Design review of a nanobody against a bacterial dinitrogenase iron-molybdenum cofactor biosynthesis domain-containing protein

An arginine on a methionine-rich helix is the landmark of this site on the target, a bacterial dinitrogenase iron-molybdenum cofactor biosynthesis domain-containing protein. All structures and binding outcomes here are computed, and none has been checked by experiment.

Target sequence: MIAVVPVTAEGRTGHSWGKAPRVAVATVSDGAITDWQEHEVRWDVSHDEGTEGSHHARVARFLLDHQVGAVVVDHMGAGMVRMLASMDIRVLQATQDDAHEAVLAAVRAVPA

Starting nanobody: DVQLVESGGGLVQAGGSLRLSCAASGFTGSEYYMYWGRQAPGKGREWVSGINWDSSEIYYASSVKGRFTISRDNAKNTLYLQMNNLKPEDTALYYCATLGPDPGLPDDWLMYWGQGTQVTVSS

Backbone model:
Amino acid sequence: MIAVVPVTAEGRTGHSWGKAPRVAVATVSDGAITDWQEHEVRWDVSHDEGTEGSHHARVARFLLDHQVGAVVVDHMGAGMVRMLASMDIRVLQATQDDAHEAVLAAVRAVPA
Amino acid sequence: DVQLVESGGGLVQAGGSLRLSCAASGFTGSEYYMYWGRQAPGKGREWVSGINWDSSEIYYASSVKGRFTISRDNAKNTLYLQMNNLKPEDTALYYCATLGPDPGLPDDWLMYWGQGTQVTVSS
Repeated sequence: MIAVVPVTAEGRTGHSWGKAPRVAVATVSDGAITDWQEHEVRWDVSHDEGTEGSHHARVARFLLDHQVGAVVVDHMGAGMVRMLASMDIRVLQATQDDAHEAVLAAVRAVPA
Repeated sequence: DVQLVESGGGLVQAGGSLRLSCAASGFTGSEYYMYWGRQAPGKGREWVSGINWDSSEIYYASSVKGRFTISRDNAKNTLYLQMNNLKPEDTALYYCATLGPDPGLPDDWLMYWGQGTQVTVSS
């Protein structure tokens, strides 16, 4: 499973999805992270530069281009939740402050 | 109503070529982002290529780069996938999808899906 989580430079789970400056794309296999790639997506900047729809489309394209199946967040706006649901992308709860732990905990909670 | 109808699938020998088409209707489609995805039996979905409205931004999955070419014709509201040097692992249901505004809530964007066209590559 490929999951995305907002991250800080210190490796902590970021608290904003829609304005995240940085995210990690994690590959999780057999209960372990097998790949971790961080991206400076600057959604905080792109959110303020266009329409709400163009911002949502930019986020969606990133997720599709990286084959993402889940996002790990502490909260998300209703419009983004609807868009991700229509894309068959799971929205999972971030319950840990460490970003690696948040991804592992969220993916382990997904029913088989 | 947004509708996506794929065509051009079939049975082909390894090394062969196919061209898929996706006819879109129910919107004036030059503003939408469009994708080709595929699903092989017993496997998850894979997004193989995507293209923005003016064809200035194009994505290919590493599994198909150099072999597949995406294009669109906005006058015909049609998306294409040229598939060359086909391999047995390319066998899948191929579907198009478009990311565009919800007519009822135009600030919200949704993915709209086609039904798919089968591609079978024999060795």

Numbering runs sequentially along each chain and follows no antibody scheme. The site spans two target helices, one carrying A57, R61, L64 and D65 and the other R82, M83, S86 and M87, plus loop residues Q67 and D88. The binder's CDR1 and CDR2 meet the first helix, its CDR3 reaches both, and its framework residues R45, W47 and W113 also make contact. Each mutant is one swap in the parent sequence, meaning the best design so far.

Mutant 1. D107G, in CDR3, is predicted to leave the binder holding the target less tightly. The aspartate only grazes target E52, G53 and H56, and glycine keeps just a light touch on E52. Binder R45, L99 and W109 also lose packing on target D88, A60 and A57 respectively, so glycine's flexibility may unsettle the loop. The parent stays.

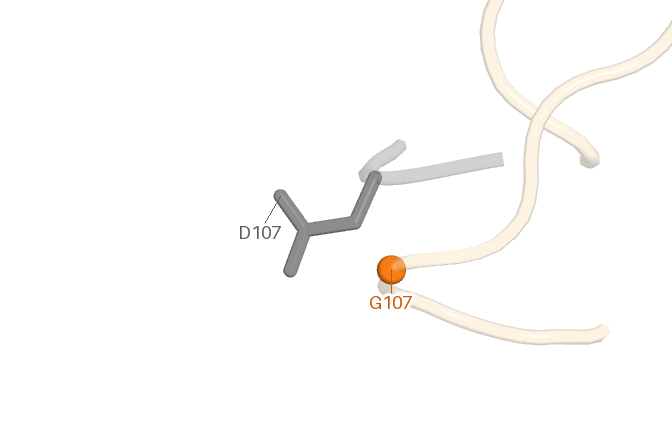
D107G, with no target residue near enough to draw; close-ups show the old side chain in gray, the new in orange and target residues in blue. Here and below, any dashes link polar atoms that lie close in one sampled model; the discussion ignores those that don't recur across predictions.

Mutant 2. L110N, in CDR3, renders the binder far less potent in predicted binding. Leucine rests against target R82 and S86, whereas the asparagine mutant has no reliable bound position. A polar amide is probably a poor substitute for a nonpolar branch lying along this helix.

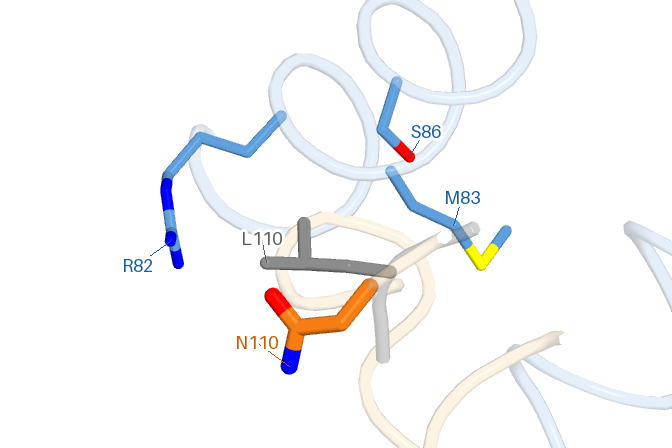
L110N laid onto the parent's pose, beside target R82, M83 and S86.

Mutant 3. Against the parent sequence, Y35N in CDR1 is computed to be far worse. The tyrosine lies against target L64, and with asparagine the complex cannot be modelled with confidence. The shorter side chain presumably cannot reach as far or cover the leucine.

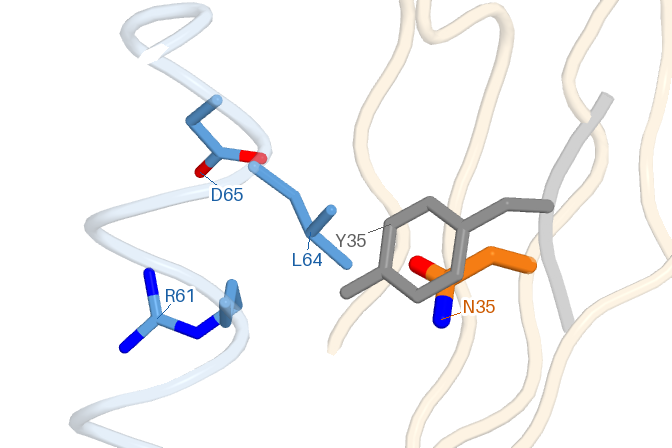
Y35N with target R61, L64 and D65.

Mutant 4. W109D, in CDR3, is expected to leave binding much looser. Tryptophan covers target G53 and A57, small residues that let a broad ring approach the helix. The mutant finds no convincing placement, plausibly because a short, charged group can neither fill that space nor easily shed its water.

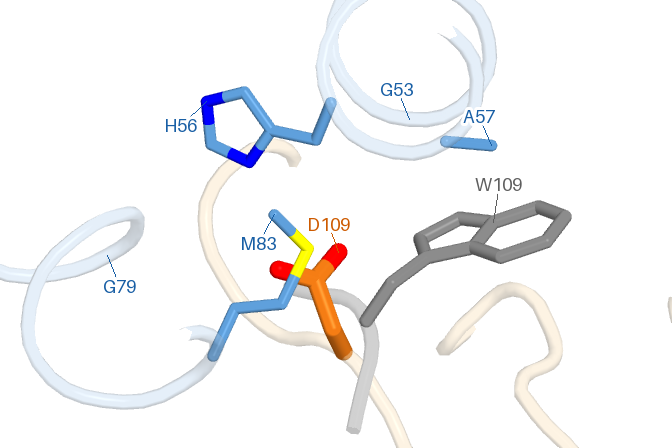
W109D superimposed on the parent's pose, with target G53, H56, A57, G79 and M83.

Mutant 5. Y59K, in CDR2, lowers the binder's predicted potency. Tyrosine leans on target D65 and hydrogen-bonds to its backbone and to target Q67. Lysine merely brushes D65 despite the opposite charge, and binder Y33 and R45 lose packing on target A57 and D88. Charge alone apparently cannot replace the ring.

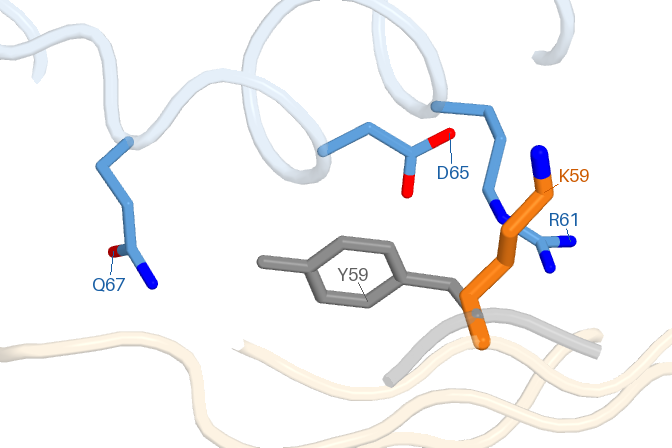
Y59K with target R61, D65 and Q67.

Mutant 6. Compared with the parent sequence, L99Y in CDR3 is predicted to be far worse. Leucine sits between the helices against target A57, A60 and M83, while tyrosine yields no trustworthy pose. This space may be too tight for a long ring with a polar tip.

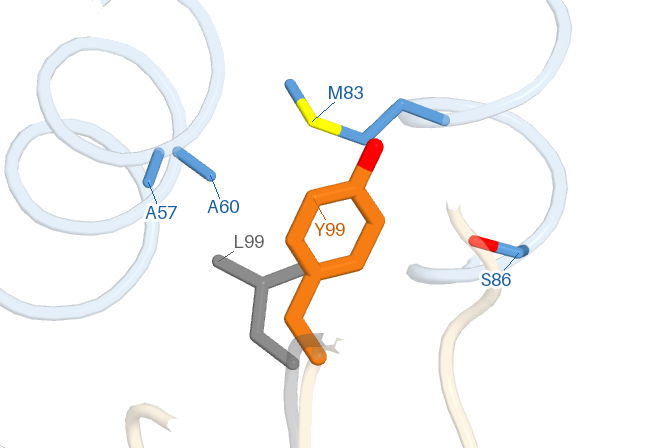
L99Y laid onto the parent's pose, among target A57, A60, M83 and S86.

Mutant 7. L110D is modelled as leaving the binder much less tightly bound. Leucine's packing on target R82 and S86 gives way to an uncertain pose. Aspartate could in principle pair with the arginine, but this result and L110N together suggest a need for nonpolar contact.

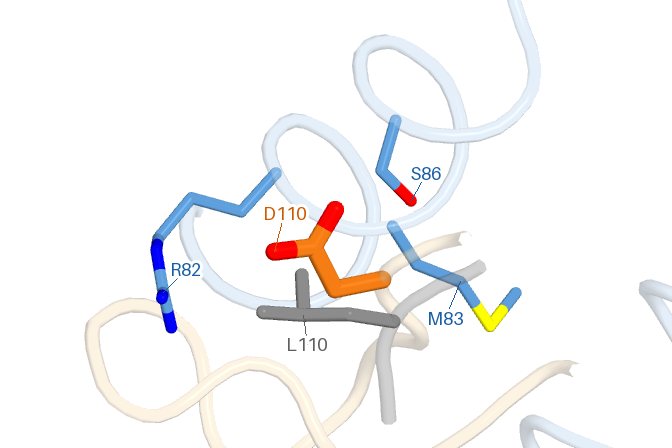
L110D placed on the parent's pose, with target R82, M83 and S86.

Mutant 8. M111H, in CDR3, makes the binder far less potent in the prediction. Methionine spans target L64, S86 and M87, and its backbone hydrogen-bonds to S86. No dependable complex emerges with histidine, whose rigid, polar ring probably fits this largely greasy patch poorly.

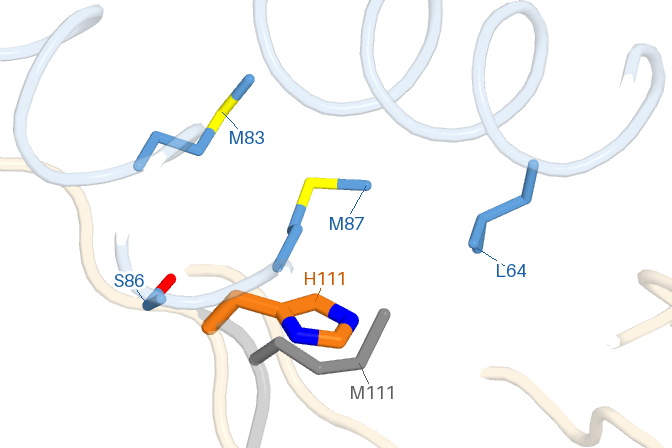
M111H with target L64, M83, S86 and M87.

Mutant 9. Relative to the parent sequence, Y59H is computed to be worse. Histidine settles against target R61, giving up tyrosine's contacts with target D65 and Q67. Binder R45, L99 and W109 each lose some packing too. The smaller ring seems unable to do tyrosine's job, and the starting design remains the parent.

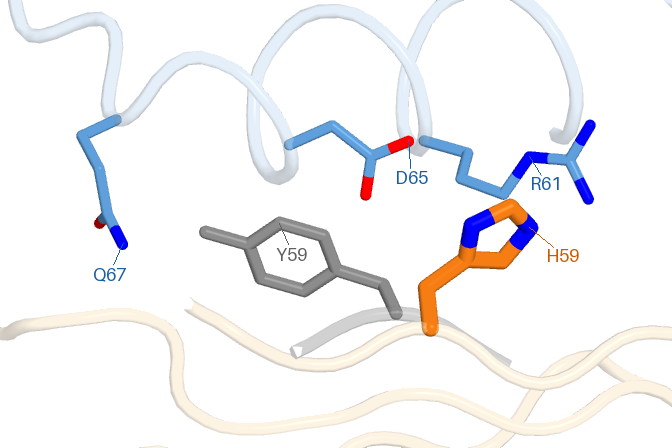
Y59H with target R61, D65 and Q67.

Mutant 10. Y59W is predicted to leave the binder gripping the target more tightly. Tryptophan keeps the packing on target D65 but makes neither of tyrosine's hydrogen bonds. A broad aromatic surface may matter more than those bonds, although the contacts alone do not explain the gain. W59 is carried forward.

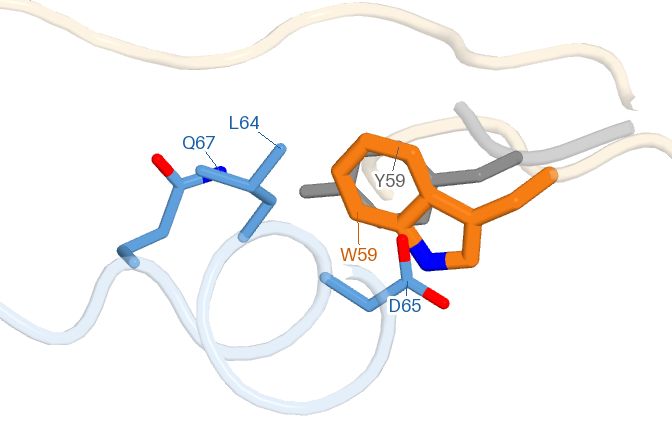
Y59W with target L64, D65 and Q67.

Mutant 11. D108E, in CDR3, leaves predicted potency about the same. Glutamate preserves aspartate's salt bridge to target R82, while binder D102 loses its own bridge to that arginine. Lengthening the acid appears to add nothing, and the parent keeps D108.

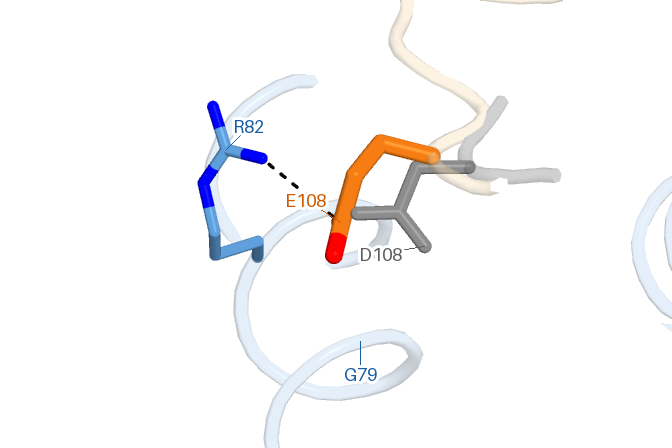
D108E with target G79 and R82.

Mutant 12. Against the parent sequence, D108Y is modelled as better. Tyrosine trades the salt bridge with target R82 for packing on target H56, G79 and M80. Binder D107 gains a backbone hydrogen bond to target H56, and binder W109 bonds to the backbone of target G53. Binder L99 shifts from target A57 and M83 to M87. With binder D102 still pairing with the arginine, a ring touching both helices is probably worth more than a second acid. Y108 joins W59 in the parent.

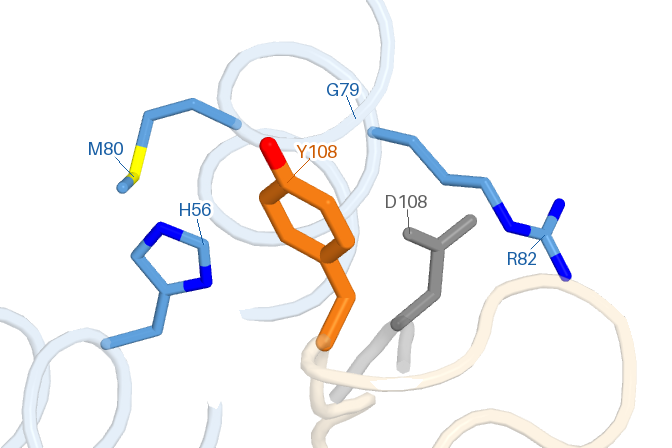
D108Y with target H56, G79, M80 and R82.

Mutant 13. Y35F is expected to leave the binder far more loosely attached. Phenylalanine still lies against target L64, but CDR3 contacts rearrange. Binder L99 moves from target M87 to M83 and binder Y108 gains packing on target R82, while binder D102 and D107 lose their contacts with target R82 and E52. Only the hydroxyl is removed, so it probably helps to position the binder.

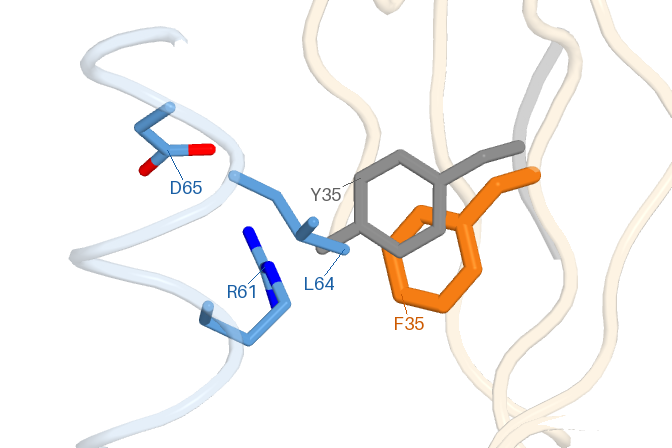
Y35F with target R61, L64 and D65.

Mutant 14. Y35D renders the binder much less potent in computed binding. Aspartate gives up target L64 and forms a salt bridge with target R61, which loses its bridge to binder E57. Binder W47 and W59 gain packing on target D65 and R61, and CDR3 contacts shift. The new charge pair seems only to replace an old one, leaving the loss of tyrosine uncompensated.

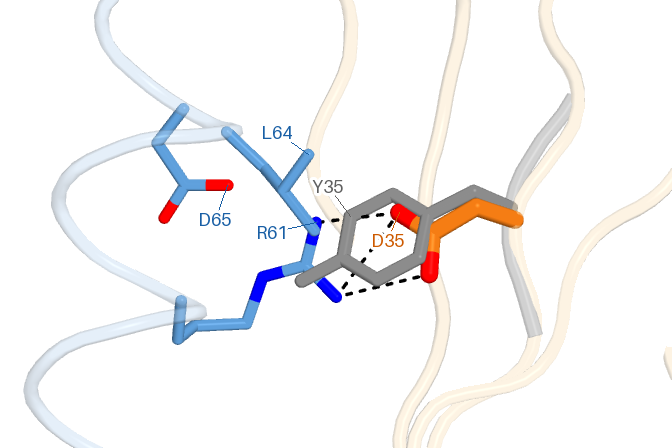
Y35D with target R61, L64 and D65.

Mutant 15. Beside the parent sequence, M111N is predicted to be far worse. Methionine's contacts with target L64, S86 and M87 give way to a complex with no settled arrangement. As with histidine, a polar group appears unsuited to this seam between the helices.

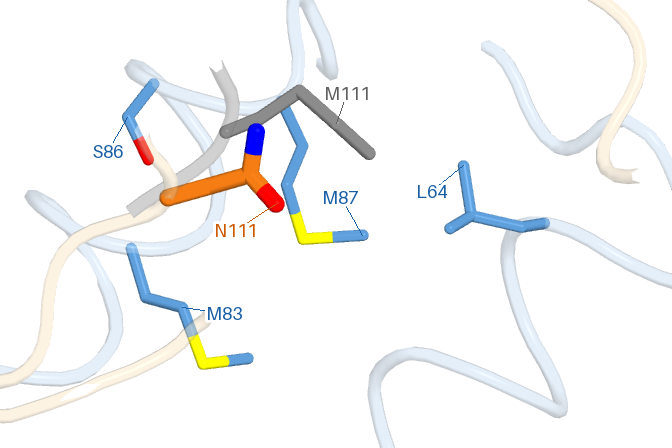
M111N with target L64, M83, S86 and M87.

Mutant 16. W59R is computed to leave binding much weaker. Arginine replaces tryptophan's packing on target D65 with a salt bridge, but brings positive charge close to target R61. Binder L99 and W113 lose packing on target M87 and D88. Repulsion and the missing ring probably outweigh the bridge, in keeping with the lysine result.

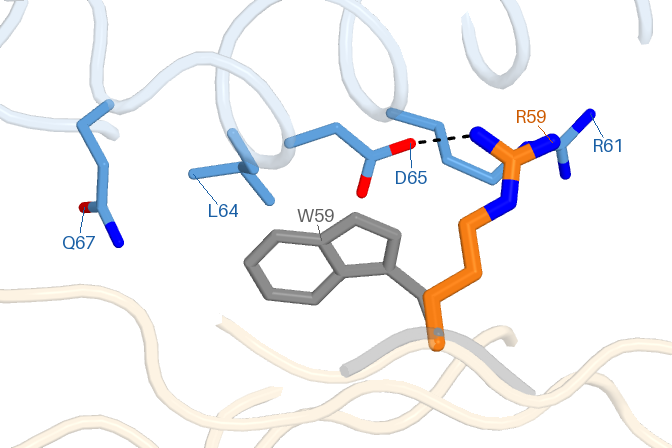
W59R with target R61, L64, D65 and Q67.

Mutant 17. E57K, in CDR2, reduces the binder's modelled potency. Glutamate pairs with target R61, whereas lysine finds no lasting partner, plausibly because that arginine repels it. Binder W59 gains packing on target Q67, but binder W47 loses its backbone hydrogen bond there, and binder W113 loses packing on target M87 and D88.

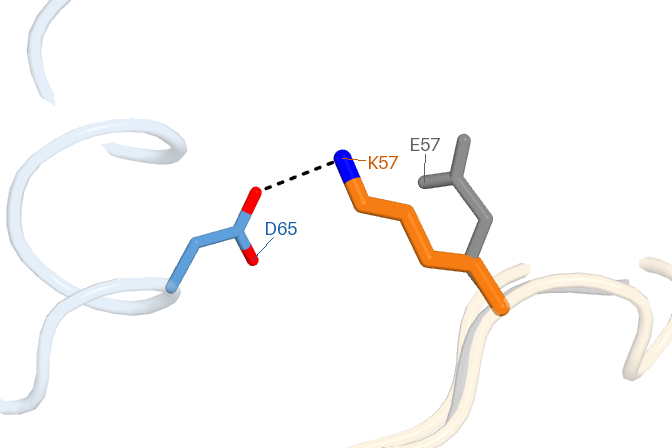
E57K with target D65, the parent binder laid onto the mutant's pose.

Mutant 18. Compared with the parent sequence, L110V is predicted to be worse. Valine keeps leucine's contact with target S86 but not with target R82. Among other shifts, binder D107 and Y108 lose packing on target E52 and M80. The penalty is milder than those of the earlier polar swaps here, suggesting that both nonpolar character and reach count.

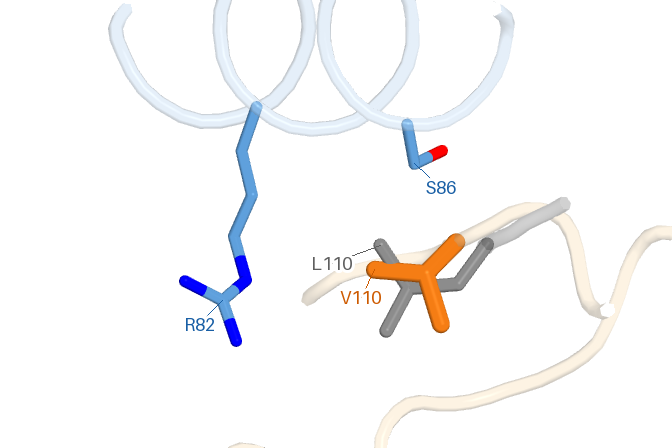
L110V with target R82 and S86.

Mutant 19. G100I, in CDR3, is predicted to leave the binder more tightly bound. Neither residue makes a consistent contact with the target, so the contacts do not explain the gain. A beta-branched side chain restricts the backbone and might steady the loop. I100 is carried forward.

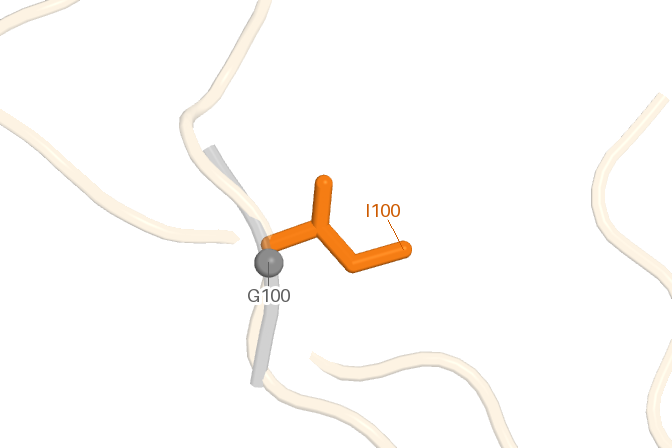
G100I, with no target residue near enough to draw.

The best design overall combines Y59W, G100I and D108Y. It is predicted to bind far better than the start, and its interface is modelled with confidence. In it, binder Y35 hydrogen-bonds to target D65, which offers a possible reason for the cost of removing that hydroxyl.

Final sequence: DVQLVESGGGLVQAGGSLRLSCAASGFTGSEYYMYWGRQAPGKGREWVSGINWDSSEIWYASSVKGRFTISRDNAKNTLYLQMNNLKPEDTALYYCATLIPDPGLPDYWLMYWGQGTQVTVSS

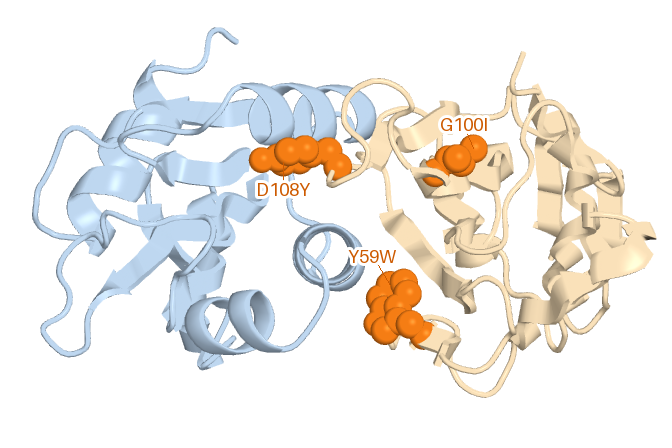
The whole final complex, with the target pale blue, the binder pale orange and the side chains that differ from the start as orange spheres.

The predictions favor a binder that lays nonpolar and aromatic side chains across both target helices. In CDR3, that means a compact leucine at 99, tyrosine at 108 against target H56, G79 and M80, and tryptophan at 109 over target G53 and A57. It also means leucine at 110, long enough to reach target R82, and a flexible methionine at 111 between target L64 and M87. Aspartate at 107 and isoleucine at 100 are each preferred to glycine. Outside CDR3, the models favor tyrosine at 35, hydroxyl included, and tryptophan at 59 against target D65.

Around this core, binder E57, D102 and R45 pair with target R61, R82 and D88, and framework W47 and W113 add packing and hydrogen bonds, though of these only E57 is tested by a swap. The predictions argue against polar replacements at 109, 110 and 111, a bulky ring at 99, positive charge near target R61, and giving up an aromatic contact to gain a salt bridge.